A tryptophan on one of the target's helices was the most distinctive residue of this site, which also took in a short strand and loop near the N terminus and a second helix bearing charged and aromatic side chains. The target was a bacterial methylated-DNA--protein-cysteine methyltransferase, and the binder was a 122-residue nanobody.

Target sequence: MTHTFIDSPIGTLTLVRNDAGLSGLFMPEHKPAPDEAIFGARKHAAFADAIEQFGEYWAGERTDFDLPLAPAGTAFQLRVWSALRTIPHGQTRTYGWIAEQIGQPTAVRAVGLANGRNPLSIVVPCHRVVGASGALTGYAGGVERKRFLLDHEAGAALDLSGSADSGTAGRRGAERSGAAGLDSVA

Starting nanobody: EVQLVESGGGLVQPGGSLRLSCAASGFRFRFAADAWYRQAPGKGRELVAGINVLDSTDYADSVKGRFTISRDNAKNTLYLQMNSLRPEDTAVYYCAANKLTSFFEESSFDEWGQGTLVTVSS

This is the structural model for those sequences.
């Protein structure tokens, strides 16, 4: 286990990895707070790929992370977190949608708990899951960070699609389209 | 393409107030850590106040309680309200933005305005 700290617009992030890949990504005041005893030695150079990709993400130049991930969890948690990774950048899904994707459509509350236990914030995009009304219900780094991430992705998606004629994955009349972006920002 | 344009500077008596504004084009303040810096004659540039994307603020000790940084995301404008001005506040005031971190260190900022002069003199 090794770790480092990286700067971000939303505060200093803590990255943890093992030989298989990233095992933790934590925000300032992360809830639940990670046990710092598991971070191992600080080895900033071991995270060069993550540092580069986060720089691109904050600059609005990257929509997907290409990083080896090694999250630890129960079989149910791992299924939820895998389903989260299918939510496209700049889009949101409901907790119910996730429950359907993992084949357990009645497990919506359990999905919410597993979403909240995500050890790999941002790269496993638990911030992209919202309540049925679009409510930003809880986030390990706080609701304000969740709103920033969603707004950032919506703005970046518009920039990447260009202002002219590129195919668009960006935001549009979000309440009626649902797929275009961050109508949950209210 | 990015431009930051400060306004609101001028001559004011000690104890007076000014409000500085910084209008941005080519980017949005809501996605950046934003700051006001100042440079007095013969001195280096120093942080006056900063505000990050979470509305967390930081102030130089010399201006705490007198100056207030704020941001209006709808107008895409950064403000510095300066009250109880002193002759020591005389400086060129600069607006700055940093899209990649939450730090207010001068080397972290890659977007800068041209500055607006504030003179506090009787």
């Amino acid at each position: 286990m090794t770790h480092t700290f990286i700067d971000s617009p939303i505060g200093t992030l803590t990255l943890v990895r093992n030989d298989a890949g990233l095992s933790g990504l934590f925000m300032p005041e992360h809830k639940p707070a990670p046990d710092e005893a598991i971070f191992g030695a600080r080895k900033h150079a071991a995270f060069a790929d993550a540092i580069e990709q986060f720089g691109e993400y904050w600059a609005g130049e990257r929509t997907d992370f290409d990083l080896p991930l090694a999250p630890a969890g129960t079989a149910f948690q791992l299924r939820v977190w895998s389903a989260l990774r299918t939510i496209p950048h700049g889009q949101t899904r409901t907790y119910g949608w996730i429950a359907e994707q993992i084949g357990q459509p009645t497990a919506v509350r359990a999905v919410g708990l597993a979403n909240g236990r995500n050890p790999l914030s941002i790269v496993v995009p638990c911030h992209r899951v919202v309540g049925a009304s679009g409510a930003l219900t809880g986030y390990a780094g706080g609701v304000e960070r969740k709103r920033f991430l969603l707004d950032h992705e919506a703005g970046a998606a518009l920039d990447l699609s260009g202002s002219a004629d590129s195919g668009t994955a960006g935001r549009r009349g979000a309440e009626r389209s649902g797929a275009a972006g961050l109508d949950s920002v209210a | 393409e990015v431009q930051l344009v400060e306004s609101g500077g001028g001559l004011v008596q000690p104890g007076g107030s000014l409000r500085l504004s910084c209008a941005a084009s080519g980017f949005r303040f809501r996605f950046a850590a934003d700051a006001w810096y100042r440079q007095a004659p013969g001195k280096g540039r120093e942080l006056v106040a900063g505000i990050n994307v979470l509305d967390s603020t930081d102030y130089a000790d010399s201006v705490k309680g007198r100056f207030t940084i704020s941001r209006d995301n709808a107008k895409n404008t950064l403000y510095l309200q300066m009250n109880s001005l002193r002759p020591e506040d005389t400086a060129v005031y600069y607006c700055a933005a940093n899209k990649l971190t939450s730090f207010f260190e001068e080397s972290s900022f890659d977007e800068w305005g041209q500055g607006t002069l504030v003179t506090v003199s009787s």

All structures and binding outcomes here were computer predictions, and none was measured. Residues are numbered sequentially along each chain, without an antibody numbering scheme, and every replacement was in the nanobody.

## Design 1: positions 99 and 103

Replacing Lys99 with Asp and Phe103 with Pro was predicted to impair binding severely. In the starting CDR3, Lys99 had grazed target Pro9 and Trp58, while Phe103 had rested against target Asp7. The variant could not be placed reliably on the target. Either the charge reversal or proline's backbone constraint could have been responsible, and the starting design remained the current lead.

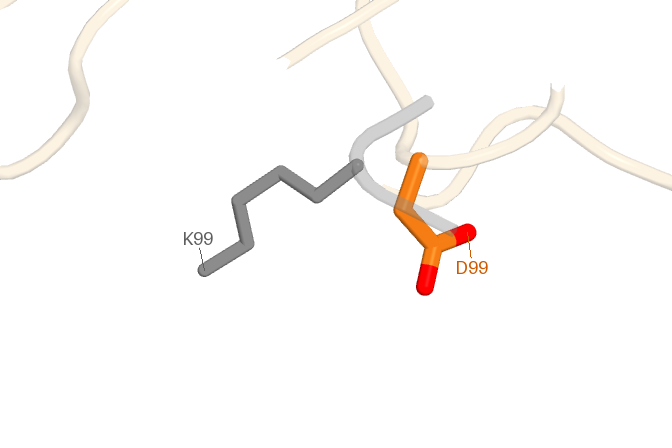
Lys99 to Asp, overlaid on the earlier pose, with the old side chain gray and the new one orange; target residues, blue in close-ups, were too distant to draw here. These views use one predicted model apiece and draw its polar contacts as dashes; the text goes by what most predictions agree on, which may be fewer bonds.

## Design 2: position 103

Relative to the current lead, Phe103 to Arg seemed to favor complex formation in the model. Arginine kept the contact with target Asp7 and added a salt bridge to it, while binder Lys99 settled against target Ala59. A polar side chain probably suited the neighboring carboxylate better than a phenyl ring had. Arg103 was carried forward.

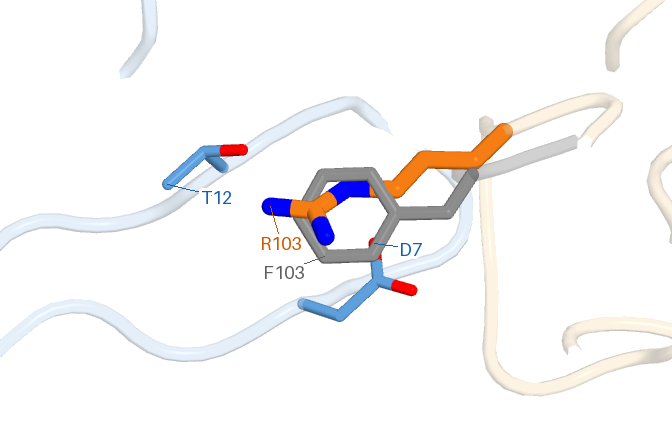
Phe103 to Arg, with target Asp7 and Thr12.

## Design 3: positions 28 and 99

Checked in silico, Arg28 to Asp with Lys99 to Trp looked like a major downgrade. Binder Arg28 had made no steady contact, but Lys99 had touched target Ala59 and hydrogen-bonded to its backbone. No dependable pose emerged for the variant, which was dropped. Losing that bond was a plausible cause, though the two replacements were not separated.

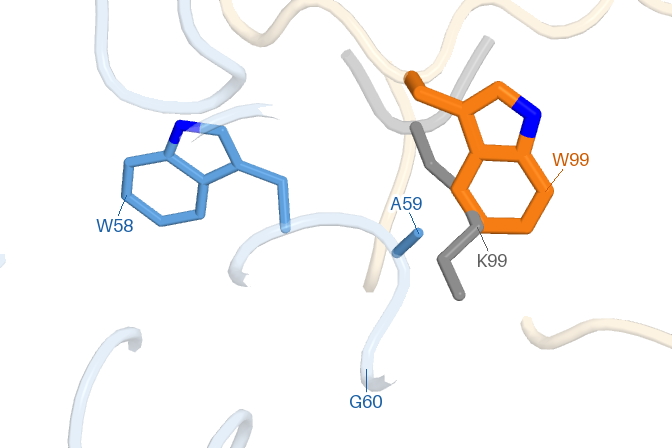
Lys99 to Trp, overlaid on the earlier pose, with target Trp58, Ala59 and Gly60.

## Design 4: positions 54 and 102

Leu54 to Asp and Ser102 to Gly, applied together, yielded a far looser predicted binder. Leu54 in CDR2 had lain against target Glu144 and Arg145. Ser102 had touched target Pro9 and hydrogen-bonded to the backbone of target Ser8. The variant had no convincing placement and was set aside. Aspartate may have been repelled by that glutamate, or glycine may have made CDR3 too flexible.

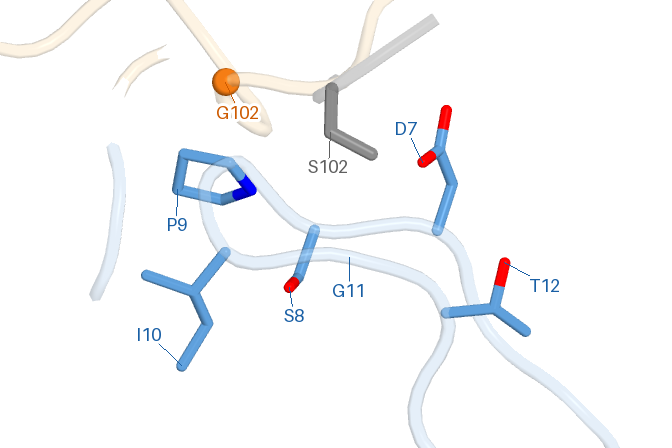
Ser102 to Gly, overlaid on the earlier pose, with target Asp7 through Thr12.

## Design 5: position 100

Leu100 to Phe probably improved binding, according to the prediction. Leucine had contacted target Trp58, and phenylalanine reached target Ala59 as well. The broader aromatic side chain presumably covered this nonpolar patch of helix more fully. Phe100 joined Arg103 in the current lead.

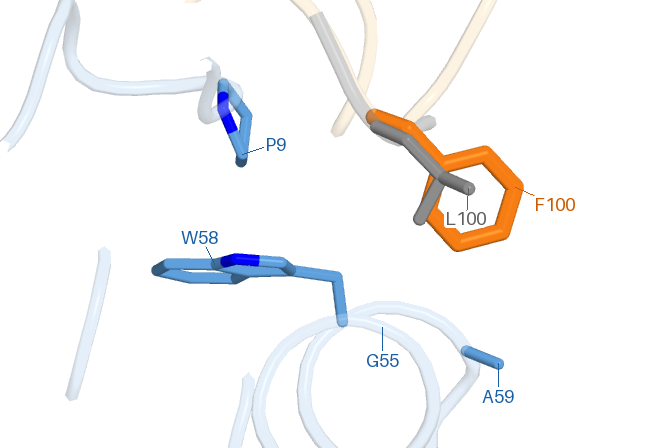
Leu100 to Phe, with target Pro9, Gly55, Trp58 and Ala59.

## Design 6: positions 28 and 102

Against the current lead, Arg28 to Leu with Ser102 to Phe seemed to strongly disfavor the modelled complex. Binder Arg28 had again lacked a steady partner, whereas Ser102 had paired backbone to backbone with target Ser8 and touched target Pro9. The variant found no trustworthy pose and was not kept. A phenyl ring may have been too large where the chains ran so close, although an effect from position 28 could not be excluded.

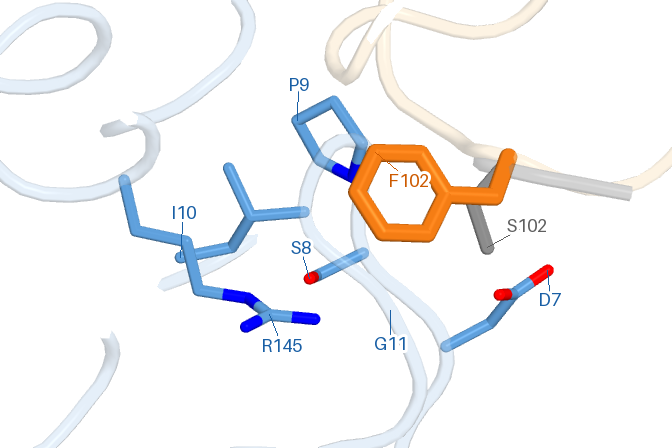
Ser102 to Phe, overlaid on the earlier pose, with target Asp7 through Gly11 and Arg145.

## Design 7: positions 55 and 98

Asp55 to Gly with Asn98 to Ser looked like an upgrade when checked in silico. Neither position contacted the target steadily before or after, but the pose shifted and binder Phe100 gained a contact with target Gly55. Any benefit was probably indirect, perhaps through the shape of CDR2 or CDR3, and could not be assigned to either replacement. Both were carried forward.

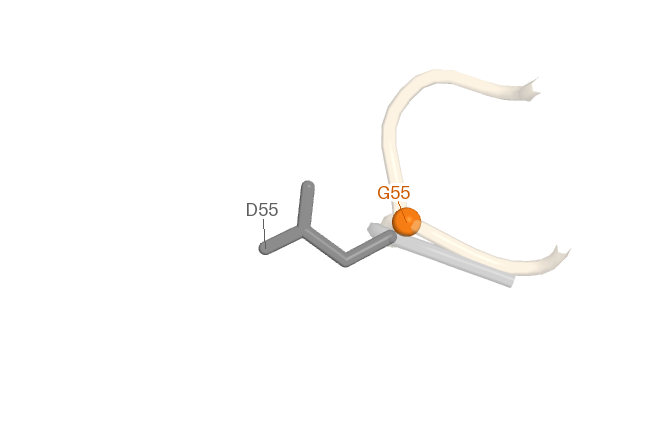
Asp55 to Gly in the binder, with no target residue near enough to draw.

## Design 8: positions 99 and 101

Applied to this binder, Lys99 to Phe and Thr101 to Trp gave much weaker predicted binding. Lys99 had hydrogen-bonded to the backbone of target Ala59, and Thr101 to target Asp7. With bulky aromatics at both positions, the model could not settle on a complex. Lost polar contacts and crowding were both possible causes, and the current lead stood.

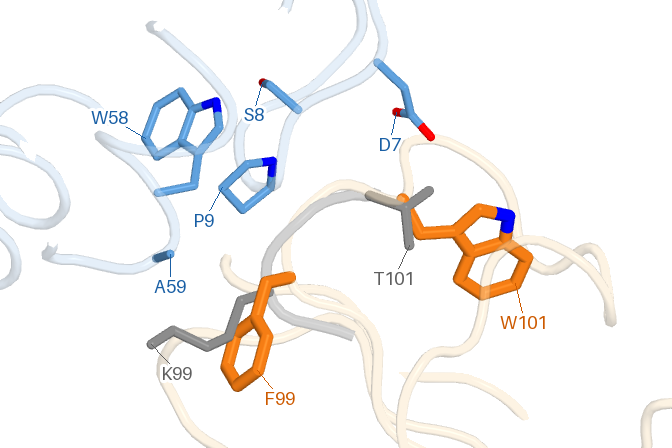
Lys99 to Phe and Thr101 to Trp, overlaid on the earlier pose, with target Asp7, Ser8, Pro9, Trp58 and Ala59.

## Design 9: positions 53 and 101

Val53 to Ile with Thr101 to Ser was predicted to impair binding greatly. Val53 had nestled against target Pro9 and Phe148, and Thr101 had bonded to target Asp7. Although both replacements were conservative, the variant's position on the target became uncertain, and it was discarded. Isoleucine may have overfilled a snug space, or serine may have held the loop less firmly.

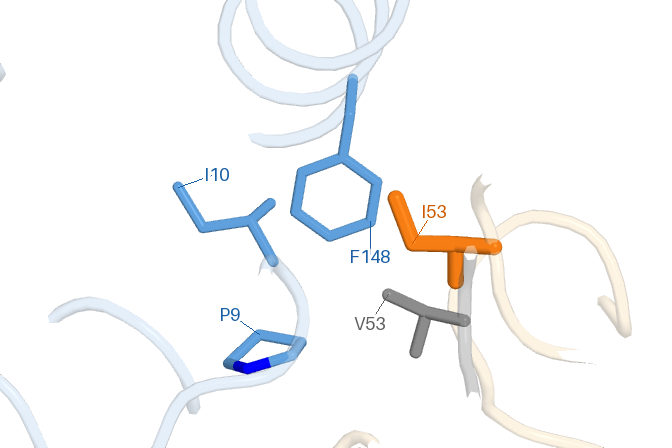
Val53 to Ile, with target Pro9, Ile10 and Phe148.

## Design 10: position 101

Relative to the current lead, Thr101 to Gly appeared to disfavor complex formation heavily in the model. It removed the hydroxyl suited to bonding with target Asp7, and no reliable pose remained. Glycine probably also freed the backbone in the middle of the contacting stretch of CDR3. Thr101 was retained.

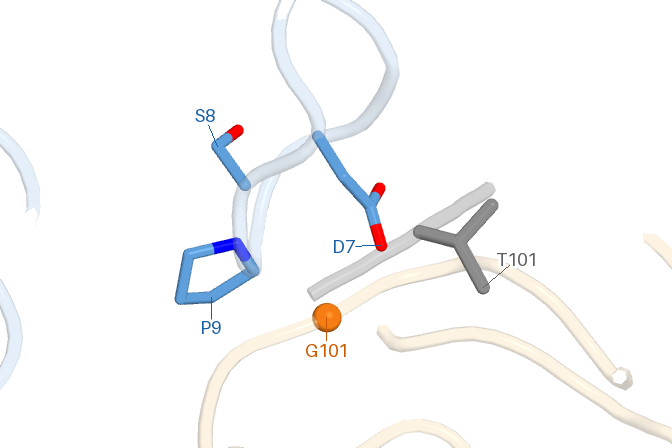
Thr101 to Gly, with target Asp7, Ser8 and Pro9.

## Design 11: position 99

An in silico check of Lys99 to Thr pointed to a large downgrade. Lysine had leaned on target Ala59 and hydrogen-bonded to its backbone, while the threonine variant had no well-defined placement. Threonine, though polar, was probably too short to reach. Lys99 stayed, consistent with the losses in the paired designs that had put Asp, Trp or Phe there.

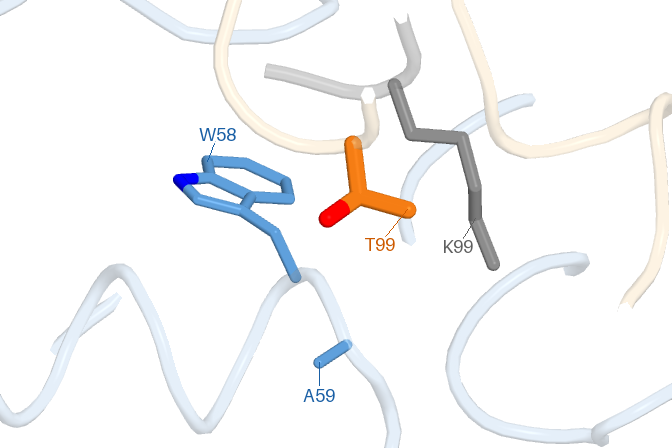
Lys99 to Thr, with target Trp58 and Ala59.

## Design 12: positions 31 and 103

Phe31 to Leu and Arg103 to His yielded a binder predicted to be about equivalent to the current lead. Leu31 kept contact with target Phe148 and Asp151 but lost His152. His103 only brushed target Asp7 and Thr12, giving up the salt bridge. The pose shifted, and binder Phe100 left target Gly55. The contacts did not explain why these losses cost so little, and neither replacement was adopted.

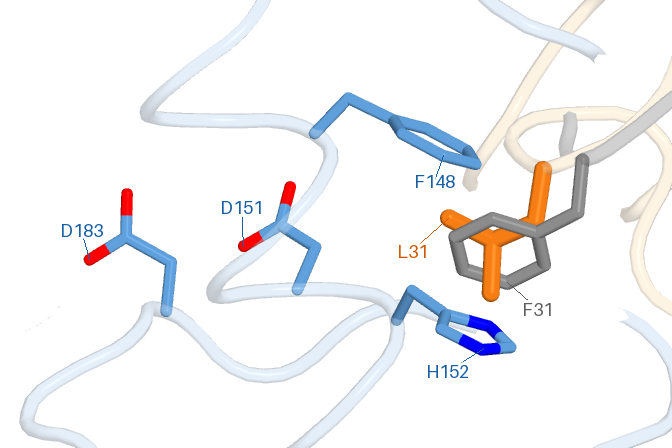
Phe31 to Leu, with target Phe148, Asp151, His152 and Asp183.

## Design 13: position 103

Arg103 to Asn probably made no real difference to predicted binding. A neutral hydrogen bond to target Asp7 took the place of the salt bridge, suggesting that polarity mattered more here than positive charge. The current lead kept Arg103.

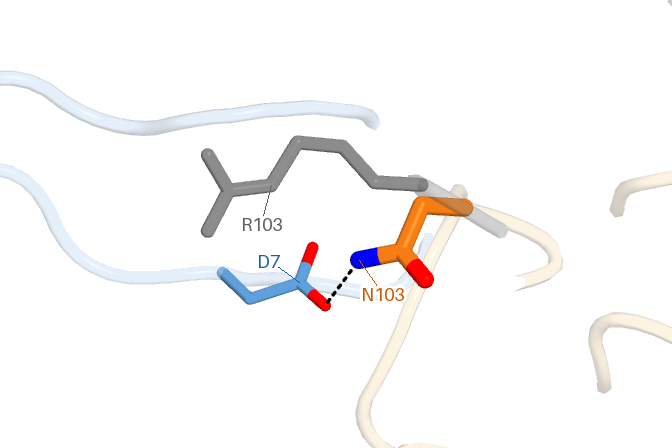
Arg103 to Asn, with target Asp7.

## Design 14: position 103

Compared with the current lead, Arg103 to Lys seemed to leave modelled complex formation essentially unaffected. The pose shifted, and lysine lay against target Asp7 without arginine's salt bridge. This again suggested that the bridge was dispensable. The replacement was not carried forward.

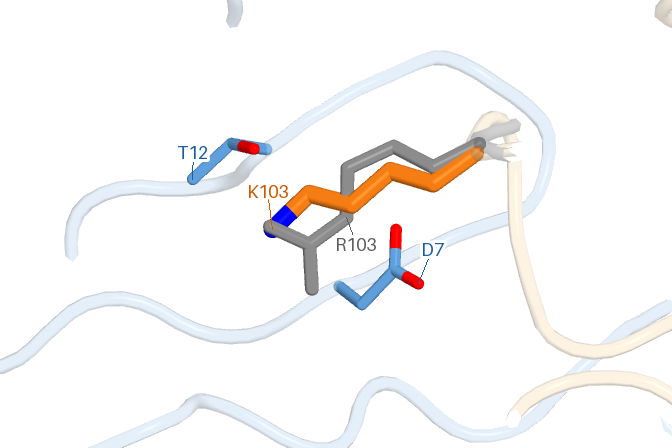
Arg103 to Lys, with the old binder overlaid on the new pose beside target Asp7 and Thr12.

## Design 15: position 101

Checked in silico on its own, Thr101 to Ser looked like a downgrade. Serine preserved the hydrogen bond to target Asp7, and binder Arg103 gained packing against that residue, so the contacts did not account for the loss. Threonine's methyl group may have helped orient the hydroxyl or the loop, and Thr101 stayed. The drop was smaller than in design 9, implying that Val53 to Ile had added to the damage there.

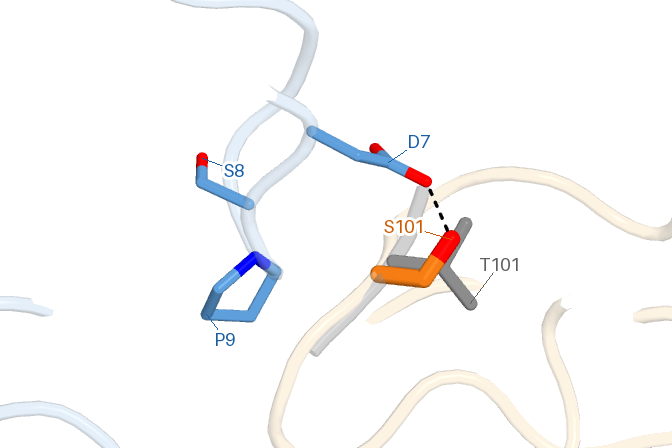
Thr101 to Ser, with target Asp7, Ser8 and Pro9.

## Design 16: positions 33 and 34

Ala33 to Thr and Asp34 to Ser, applied to CDR1, yielded a tighter predicted binder. Neither original residue had contacted the target steadily. Thr33 now grazed target Pro9, while Ser34 still had no steady partner. In CDR3, Ser102 gained a hydrogen bond to target Asp7 and Arg103 gained packing against it, although Lys99 lost its packing against target Ala59. The pair may have helped by adjusting how CDR3 sat, and both entered the current lead.

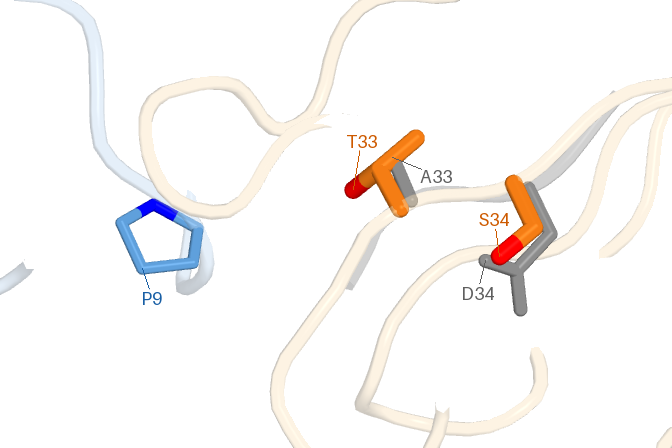
Ala33 to Thr and Asp34 to Ser, with target Pro9.

## Design 17: position 31

Phe31 to Tyr probably impaired binding, by the model's estimate. Tyrosine kept the ring's contacts with target Phe148, Asp151 and His152 and added a hydrogen bond to the Asp151 backbone, so the contacts alone did not explain the result. Since leucine had been tolerated in design 12, the position may have preferred a nonpolar side chain, with the hydroxyl costing more to remove from water than its bond returned. Phe31 was retained.

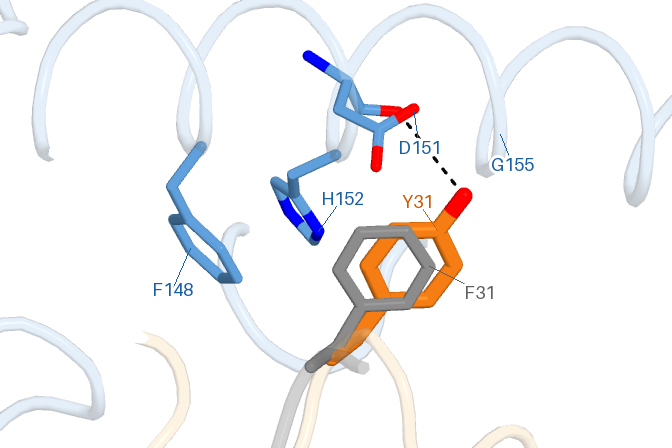
Phe31 to Tyr, with target Phe148, Asp151, His152 and Gly155.

## The resulting nanobody

Design 16 ranked best overall, with predicted binding far better than that of the start. It carried Ala33 to Thr, Asp34 to Ser, Asp55 to Gly, Asn98 to Ser, Leu100 to Phe and Phe103 to Arg, and its interface was modelled with confidence.

Final sequence: EVQLVESGGGLVQPGGSLRLSCAASGFRFRFATSAWYRQAPGKGRELVAGINVLGSTDYADSVKGRFTISRDNAKNTLYLQMNSLRPEDTAVYYCAASKFTSRFEESSFDEWGQGTLVTVSS

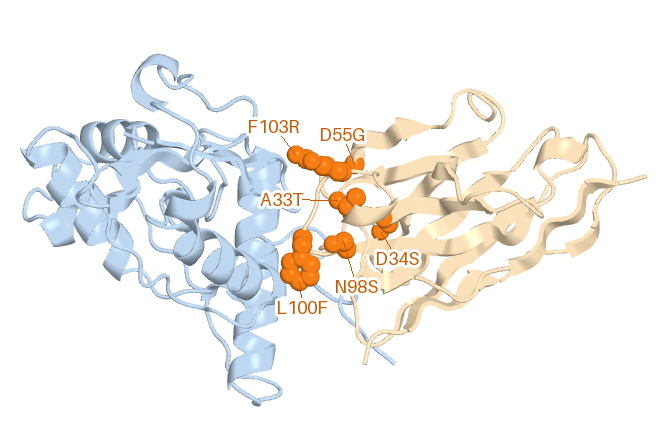
The whole final complex, with the target pale blue, the binder pale orange and side chains that differ from the start as orange spheres.

## What the predictions favored

The predictions favored a CDR3 that spanned the target's Trp58 helix and its strand and loop around Asp7. On the helix side, the long Lys99 bonded to the target Ala59 backbone, and the aromatic Phe100 covered target Gly55, Trp58 and Ala59. On the other side, small hydroxyl-bearing residues fitted: Thr101 bonded to target Asp7, and Ser102 to both Asp7 and the Ser8 backbone. Binder position 103 accepted several polar side chains and did not need a salt bridge.

Along the target's other helix, the favored binder presented nonpolar residues: Phe31 against target Phe148, Asp151 and His152, Val53 between target Phe148 and the loop's Pro9 and Ile10, and Leu54 against target Glu144 and Arg145. Binder Arg30 formed a salt bridge with target Asp151 but was never varied. Small, neutral residues at binder positions 33, 34, 55 and 98 helped in pairs, despite little direct contact.

The predictions argued most clearly against shortening Lys99, trimming Thr101 or adding a hydroxyl to Phe31. On the weaker evidence of paired replacements, they also disfavored Ile at binder position 53, Asp at 54, and Gly or Phe at 102.